# A minibinder against a bacterial nucleotidyltransferase domain-containing protein

The binder covers a varied surface of this bacterial nucleotidyltransferase domain-containing protein: helices bearing aromatic and charged side chains, an acidic patch on neighboring strands, and an extended segment near the C-terminus. It is a 90-residue minibinder that presents three strands, their loops and a helix to that surface. All structures here are models of the target and binder together, and every binding outcome is a prediction from them rather than a measurement.

Target sequence: MIRLKRLPANIEQKLPELSKKLEAHEKVSSFYIFGSLATGNLRPLSDLDFAILLSKGIPKENFFEIELNLRELIESTLKTEEFDLVVLNSAPPGFSYNVLKTGKLLFCKDREQLINFRERVVKYYLDFRYFRDQFTSAFLEGIGYCGRKDR

Starting binder sequence: SNYEDYSPEDQELIDKAREMAVKVLKEELSERELRNGLLNVEIVEIKGKRFFEIDVFLRSGTEFWLYPLTGLSDEEILEQIRKLVKKALQ

Backbone model:
């Protein structure tokens, strides 16, 4: 099941207000929208996808509490619980590459932090391609192929 | 290769393969697990044959790739993707 409820009307008009509130939040460093929201093809049943990069120096044990606080802020601003929030500091790097590829950056308070984050994610993706290509080049002759990275 | 660098014919093949991959992945994964999983779909040539190159990066951290053959009927490509996805997820 993709979505149980339609999004409230005028969600896109509320994005500037949300962005301002998140920018004012001392623990939020960068804010992305991604997926259908970023492409402008938002439909009543479309997903709302948000990603944030928390400020440097925040202990990892605090991330969950901060995420809950930010979800409440988003919910109260948009008047919906129907969204996803990704904390990029702890997200899988491969998944984070999709945020960089498809997302739109709404603000950034610490450009050095963001540049370092982007470099780590891109490096991970390139290392993934190298790893995959080693197995693929050894394996294919006239049949389909698949692989999976062990975790 | 960027999507815009492909011929219109290959762009159409890529779009169709992406749609087939999403259809099959929904049979094996919940919508929440698949949400915004990276379906990078390209066409690559390996040892003289053309393959789709499909990368899946799930929110859970699960990462896998599929190389179905191109140049088959839609039904044959779909079934190939189905078999490859089941194998990748075991």
């Amino acid at each position: 099941m993709i979505r149980l409820k339609r999004l409230p009307a005028n969600i896109e008009q509320k994005l500037p207000e949300l962005s301002k509130k998140l920018e004012a939040h001392e623990k939020v460093s960068s804010f992305y929208i991604f997926g259908s929201l970023a492409t402008g093809n938002l439909r009543p049943l479309s997903d709302l996808d948000f990603a944030i990069l928390l400020s440097k120096g925040i202990p990892k044990e605090n991330f969950f509490e901060i995420e809950l606080n930010l979800r409440e802020l988003i919910e109260s601003t948009l008047k919906t619980e129907e969204f996803d929030l990704v904390v990029l500091n702890s997200a899988p790097p491969g998944f984070s590459y999709n945020v960089l590829k498809t997302g739109k950056l709404l603000f950034c308070k610490d450009r050095e932090q963001l540049i370092n984050f982007r470099e780590r994610v891109v490096k991970y993706y390139l290392d993934f391609r190298y790893f995959r290509d080693q197995f693929t080049s050894a394996f294919l002759e006239g049949i389909g192929y698949c692989g999976r990275k062990d975790r | 290769s960027n999507y815009e660098d492909y011929s219109p014919e290959d762009q159409e093949l890529i779009d169709k393969a992406r749609e087939m991959a999403v259809k099959v992945l929904k049979e094996e994964l919940s919508e929440r697990e698949l949400r915004n999983g990276l379906l990078n779909v390209e066409i690559v040539e390996i040892k003289g044959k053309r393959f789709f190159e499909i990368d899946v990066f799930l929110r859970s951290g699960t990462e896998f790739w599929l190389y179905p053959l191109t140049g088959l009927s839609d039904e044959e490509i779909l079934e190939q993707i189905r078999k490859l996805v089941k194998k990748a997820l075991q």

Each round mutates the best design so far and is compared with it.

## The binder's sheet and second helix

In round 1, Glu53Asp is predicted to destabilize the complex severely. On the binder's second strand, Glu53 packs against and forms a salt bridge with target Arg132, close to the like-charged Asp133. With aspartate, the binder has no reliable placement. The charge is unchanged, so the shorter reach is the likely problem, and glutamate stays.

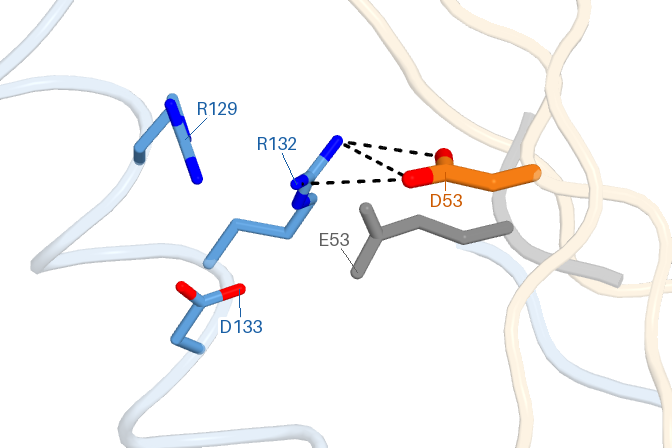
Glu53Asp beside target Arg129, Arg132 and Asp133, with the old side chain in gray, the new one in orange and target residues in blue. Each close-up shows one of several predicted models, with close polar atoms joined by dashes; some don't hold up in repeat predictions, and the text doesn't count them.

Leu66Ile, in round 2, is predicted to be harmless but brings no advantage and is not kept. On the third strand, leucine only grazes target Tyr145 and Cys146. Isoleucine packs against Cys146, and binder Gln90 gains a backbone hydrogen bond to target Arg151, to little effect.

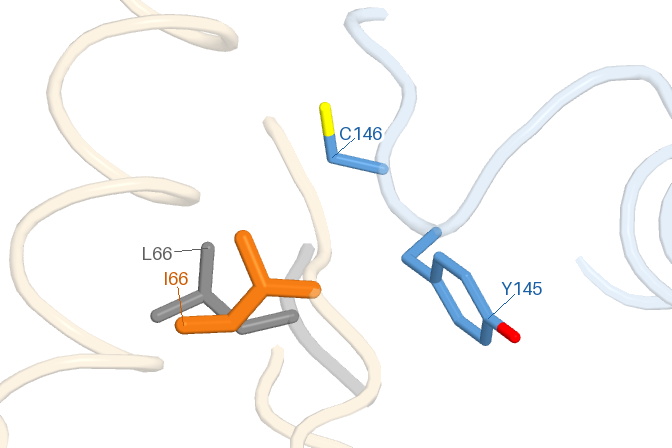
Leu66Ile next to target Tyr145 and Cys146.

Round 3 combines Lys49His with Ala88Gly, and the calculation strongly disfavors the pair. Lys49, on the second strand, has no lasting target contact, whereas Ala88, on the second helix, packs against target Cys146 and makes a backbone hydrogen bond to Arg148. The variant's binding mode is uncertain. Glycine may cost both packing and helix stability, but the two mutations cannot be separated, and both are dropped.

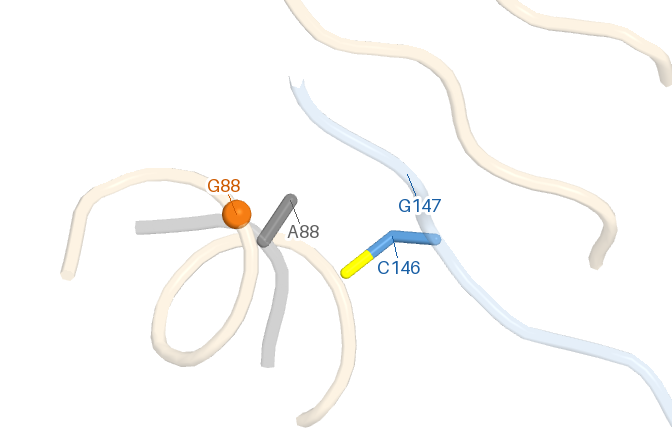
Ala88Gly near target Cys146 and Gly147.

## The first strand and the target's aromatic patch

Round 4 introduces Leu38Trp, and the modelled interface improves. Leucine, on the first strand, touches only target Asn98. Tryptophan packs against Phe95, Tyr97, Asn98 and Tyr125 and hydrogen-bonds to the Gly94 backbone. Its broad ring and NH donor appear to suit this patch, outweighing binder Arg35's lost contacts with target Asp47 and Leu48. This becomes the best design so far.

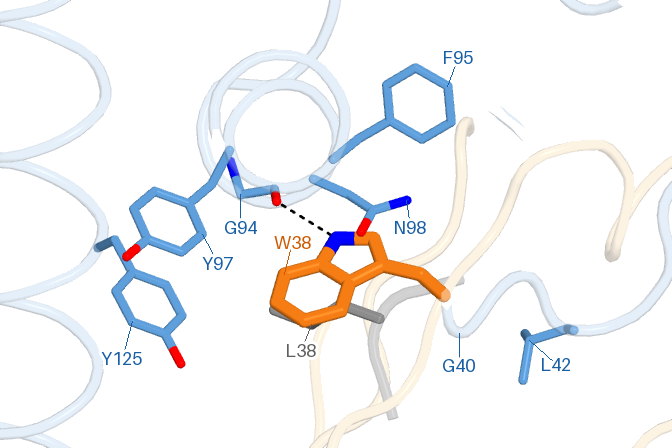
Leu38Trp among target Gly94, Phe95, Tyr97, Asn98 and Tyr125.

Trp38Tyr, in round 5, is predicted to be harmful. Tyrosine still packs against target Tyr97 and Asn98 but loses Phe95, Tyr125 and the bond to Gly94. An aromatic ring alone thus seems insufficient, and tryptophan is retained.

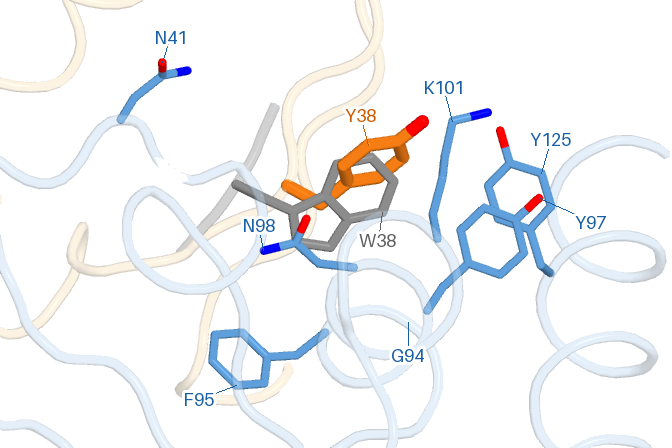
Trp38Tyr with target Gly94, Phe95, Tyr97, Asn98 and Tyr125.

## Around target Arg132 and the binder's Arg35 loop

With Asp55Asn in round 6, the modelled interface deteriorates sharply. Asp55, on the second strand, packs against target Phe128 and Arg132 and forms a salt bridge with the latter. Asparagine is similar in size but neutral, and the model no longer settles on a binding position. The negative charge probably matters here, and Asp55 stays.

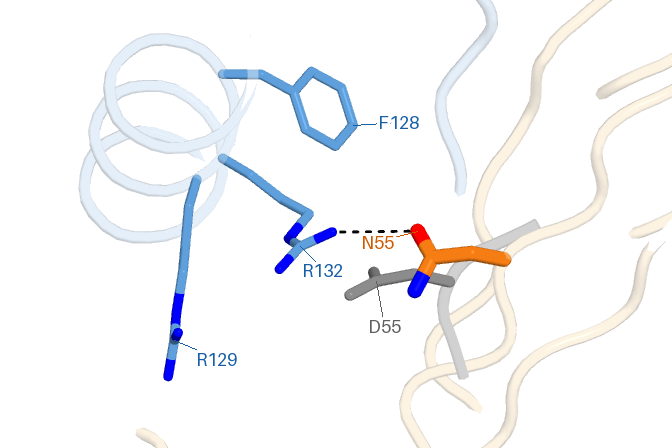
Asp55Asn facing target Phe128, Arg129 and Arg132.

Round 7 tests Leu34Phe, which is strongly disfavored and discarded. Leucine, in the loop before the first strand, packs against target Leu42, while phenylalanine finds no stable partner. Binder Arg35 and Asn36 also lose their contacts with target Asp84, suggesting that the ring disturbs the loop.

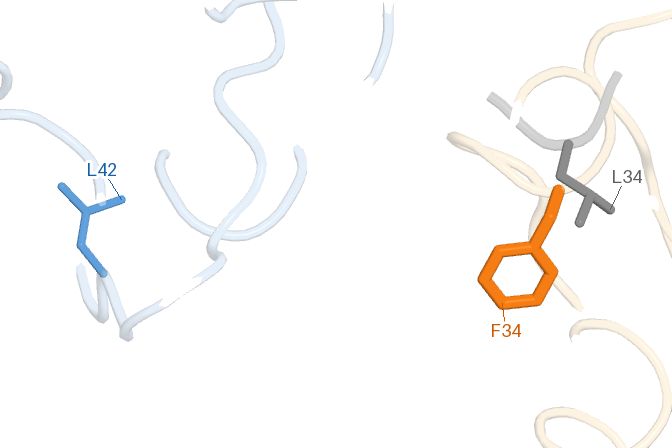
Leu34Phe near target Leu42.

Glu53Gln, in round 8, is predicted to stabilize the complex and is carried forward. Glutamine keeps the packing against target Arg132 and replaces the salt bridge with a hydrogen bond, while removing a negative charge from beside Asp133. Together with round 1, this suggests that position 53 needs length and polarity but does better without the charge. Elsewhere, binder Phe51 gains packing against target Leu140, and binder Asn36 loses touch with target Asp84.

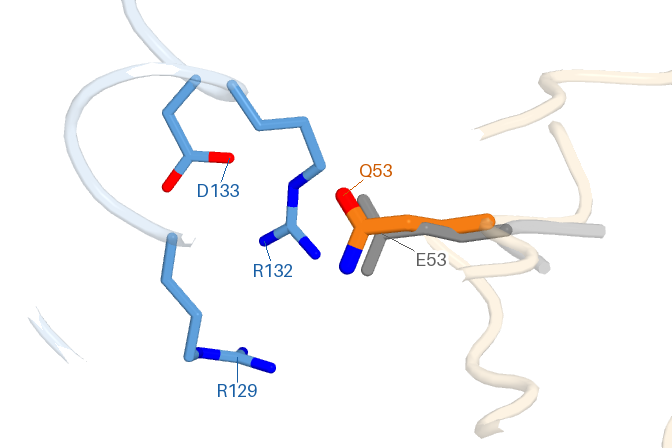
Glu53Gln beside target Arg129, Arg132 and Asp133.

Round 9 pairs Val44Lys with Phe51His, and the calculation favors the combination. Valine, on the first strand, makes no persistent target contact; lysine forms a salt bridge with target Asp133, despite lying near the positive Arg132. On the second strand, histidine gives up most of phenylalanine's packing against Leu140. Binder Trp38 also gains a hydrogen bond to the target Phe95 backbone. The salt bridge is a plausible source of the gain, but neither mutation is tested alone. Both enter the best design so far.

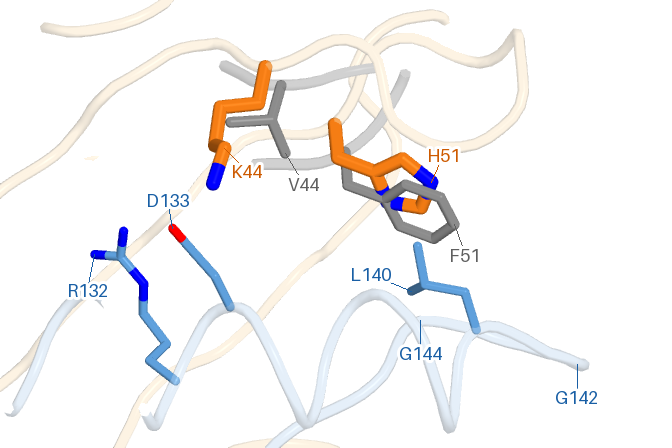
Val44Lys and Phe51His with target Arg132, Asp133 and Leu140.

## Along the target's C-terminal segment

In round 10, Lys83Met leaves the predicted stability essentially unchanged. Neither side chain at this second-helix position holds a contact with the target, which fits the indifference to charge. Lysine remains.

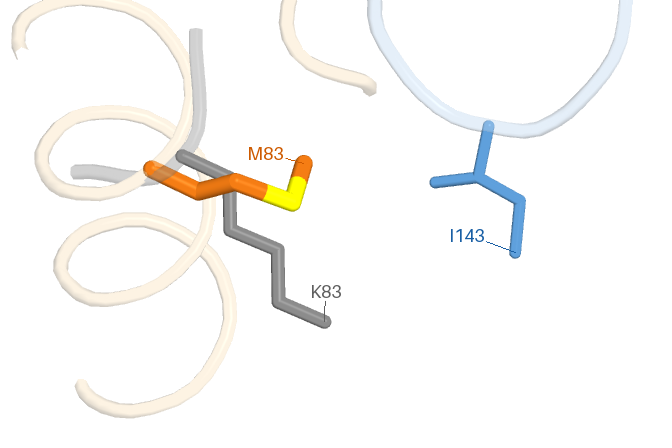
Lys83Met near target Ile143.

Arg35Ala and Ala88Val, made together in round 11, are predicted to destabilize the complex. Arginine packs against target Asp84 and forms a salt bridge with it, whereas alanine merely brushes Phe95. Valine packs against target Cys146, Gly147 and Arg148 but lacks Ala88's backbone hydrogen bond to Arg148. Either mutation could be responsible, and neither is kept.

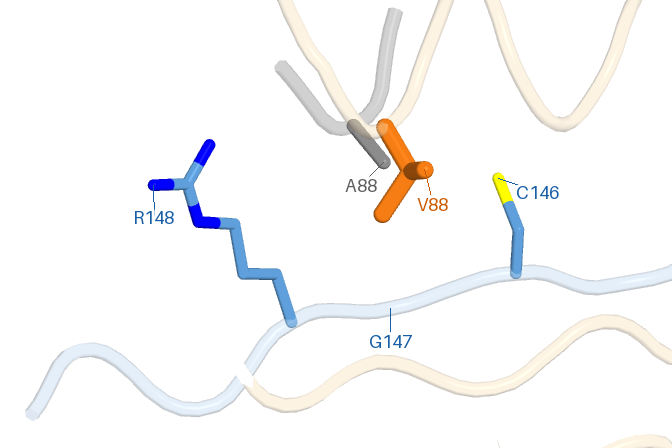
Ala88Val against target Cys146, Gly147 and Arg148.

Thr62Ser, in round 12, is disfavored by the calculation and set aside. Threonine, on the third strand, lightly touches target Arg148 and Asp150, and serine only Arg148. These marginal contacts do not explain the result, though threonine's greater preference for strands may contribute.

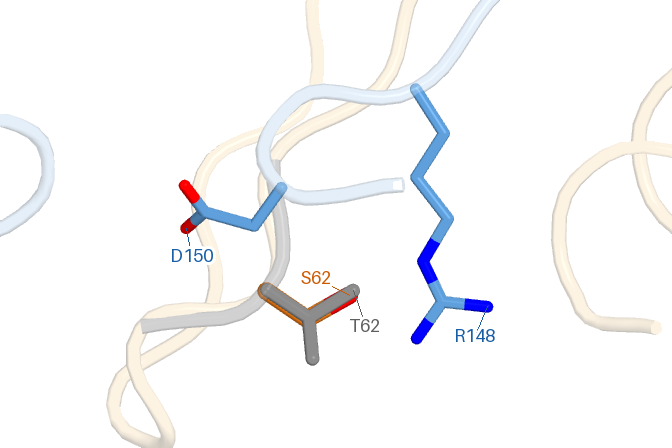
Thr62Ser near target Arg148 and Asp150.

## Loop, helix and sheet positions across the interface

Round 13 makes Leu34His, and the modelled interface deteriorates greatly. By now Leu34 has no consistent target contact, and histidine has none either. The binder nevertheless shifts: its Asn36 and Trp38 lose packing against target Asp84 and Phe95, respectively, and its Glu31 and Arg35 approach like charges on the target. As in round 7, leucine may be needed to shape the loop, and it stays.

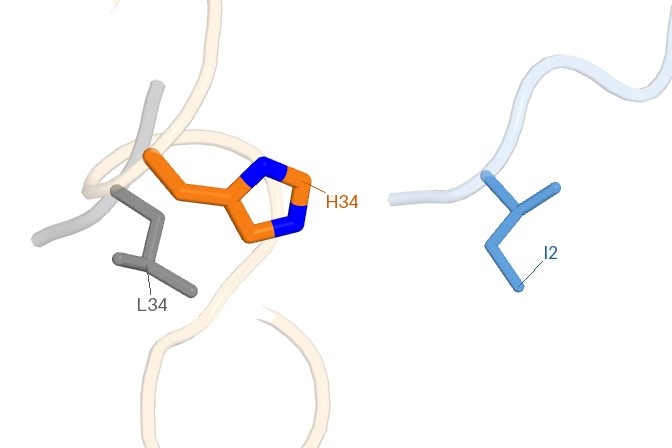
Leu34His with target Ile2.

Leu84Ala, in round 14, is predicted to be harmful and is dropped. Leucine, on the second helix, covers target Gly144, Tyr145 and Cys146, while alanine reaches only Cys146. The binder moves, and its Trp38 loses contact with target Phe95. New salt bridges elsewhere apparently do not make up for the lost packing.

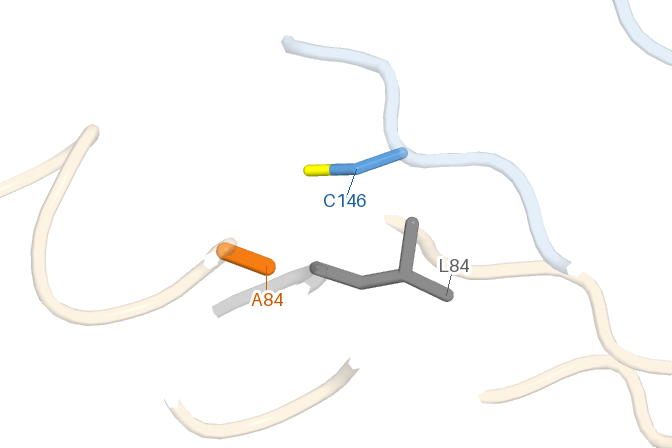
Leu84Ala near target Cys146, with the old binder laid onto the new pose.

In round 15, Phe57Pro is predicted to be very harmful. Phenylalanine, on the second strand, packs against target Gly94, Tyr125 and Phe128; the proline variant cannot be positioned with confidence. Proline removes both the aromatic ring and a backbone NH, so it may damage the sheet as well as the interface. Phe57 is retained.

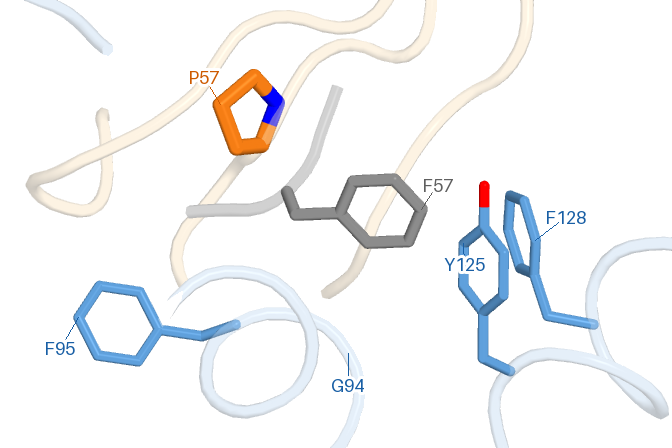
Phe57Pro with target Gly94, Phe95, Tyr125 and Phe128, the variant laid onto the earlier design's pose.

Arg35Leu, in round 16, is predicted to destabilize the complex substantially and is not adopted. The salt bridge and packing with target Asp84 disappear, the binder shifts, and leucine only skims target Arg43. A nonpolar side chain seems poorly matched to this acidic patch, which is also consistent with round 11.

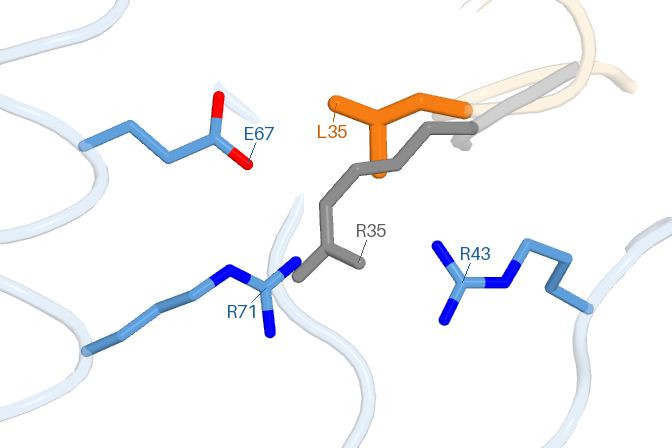
Arg35Leu with target Arg43, Glu67 and Arg71, the old binder laid onto the new pose.

Round 17 combines Trp38Leu with Gln80Arg, and the modelled interface deteriorates. Leucine keeps only the contact with target Asn98, giving up tryptophan's aromatic packing and its hydrogen bonds to the backbone. On the second helix, arginine loses glutamine's packing against target Ile143, and the binder as a whole moves. Round 4 points to the loss of tryptophan as a cause, though Gln80Arg may contribute. Both are discarded.

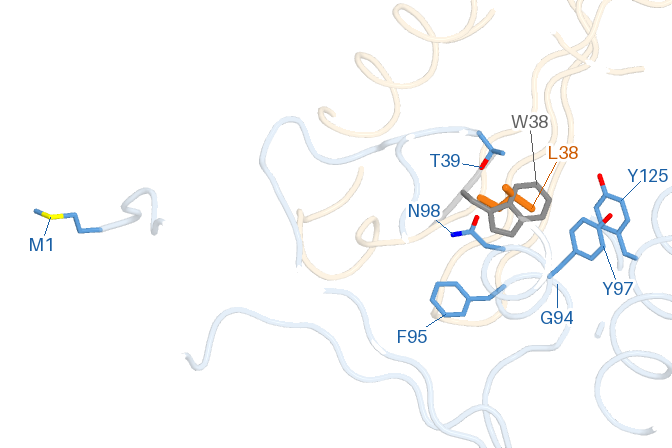
Trp38Leu among target Gly94, Phe95, Tyr97, Asn98 and Tyr125.

Lys83Arg, in round 18, is predicted to make no appreciable difference and is not kept. Lysine has no regular target partner, and arginine makes only glancing contact with target Gly144. As with methionine, the position appears peripheral.

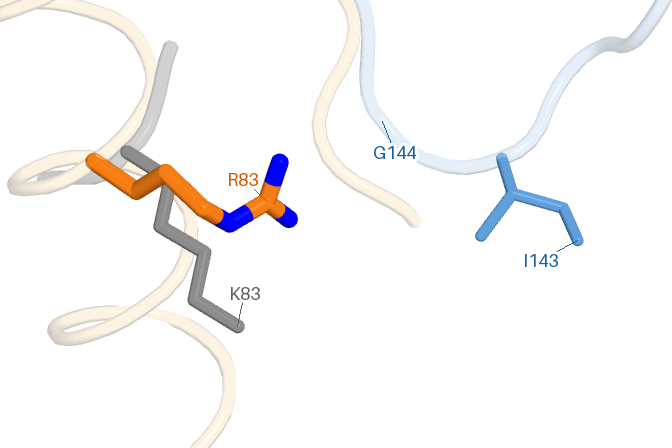
Lys83Arg near target Ile143 and Gly144.

## What the predictions favor on this target

The best design overall comes from round 9 and carries Leu38Trp, Val44Lys, Phe51His and Glu53Gln. The calculation strongly favors it over the start and models its interface with confidence.

Final binder sequence: SNYEDYSPEDQELIDKAREMAVKVLKEELSERELRNGWLNVEIKEIKGKRHFQIDVFLRSGTEFWLYPLTGLSDEEILEQIRKLVKKALQ

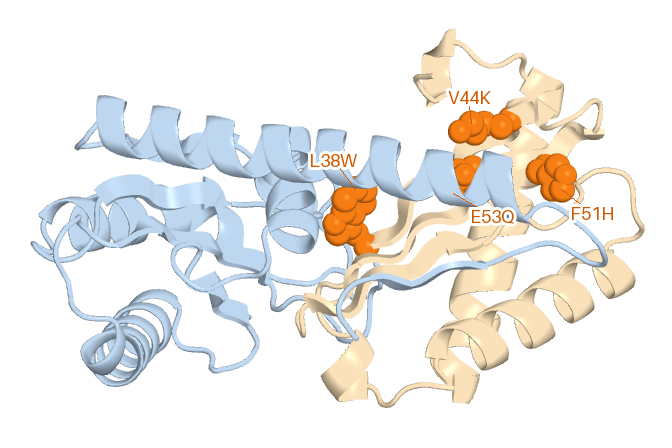
The whole final complex, with the target in pale blue, the binder in pale orange and the side chains that differ from the start as orange spheres.

On the target's aromatic patch, the predictions favor tryptophan at binder position 38, where it both packs and hydrogen-bonds to the backbone, and keeping Phe57 against target Tyr125 and Phe128. Around target Arg132 and Asp133, they favor an acid at binder position 55 and a long, neutral, polar side chain at 53. Lysine at 44 complements Asp133, although its support comes only in combination with His51. Target Asp84 is best met by the binder's positive Arg35, with leucine retained next door at 34.

Along the target's C-terminal segment, binder Glu63, Trp65 and Tyr67 pair backbone to backbone with target Lys149, Gly147 and Tyr145, an arrangement present from the start whose residues are never mutated. Beside it, the predictions favor a bulky hydrophobic residue at binder position 84 and threonine at 62. Alanine remains the safest choice at 88, while positions 66 and 83 tolerate the substitutions tried.

The changes the predictions most clearly advise against are shortening the side chain at 53, neutralizing 55, putting proline at 57, placing a ring at 34 and making 35 nonpolar.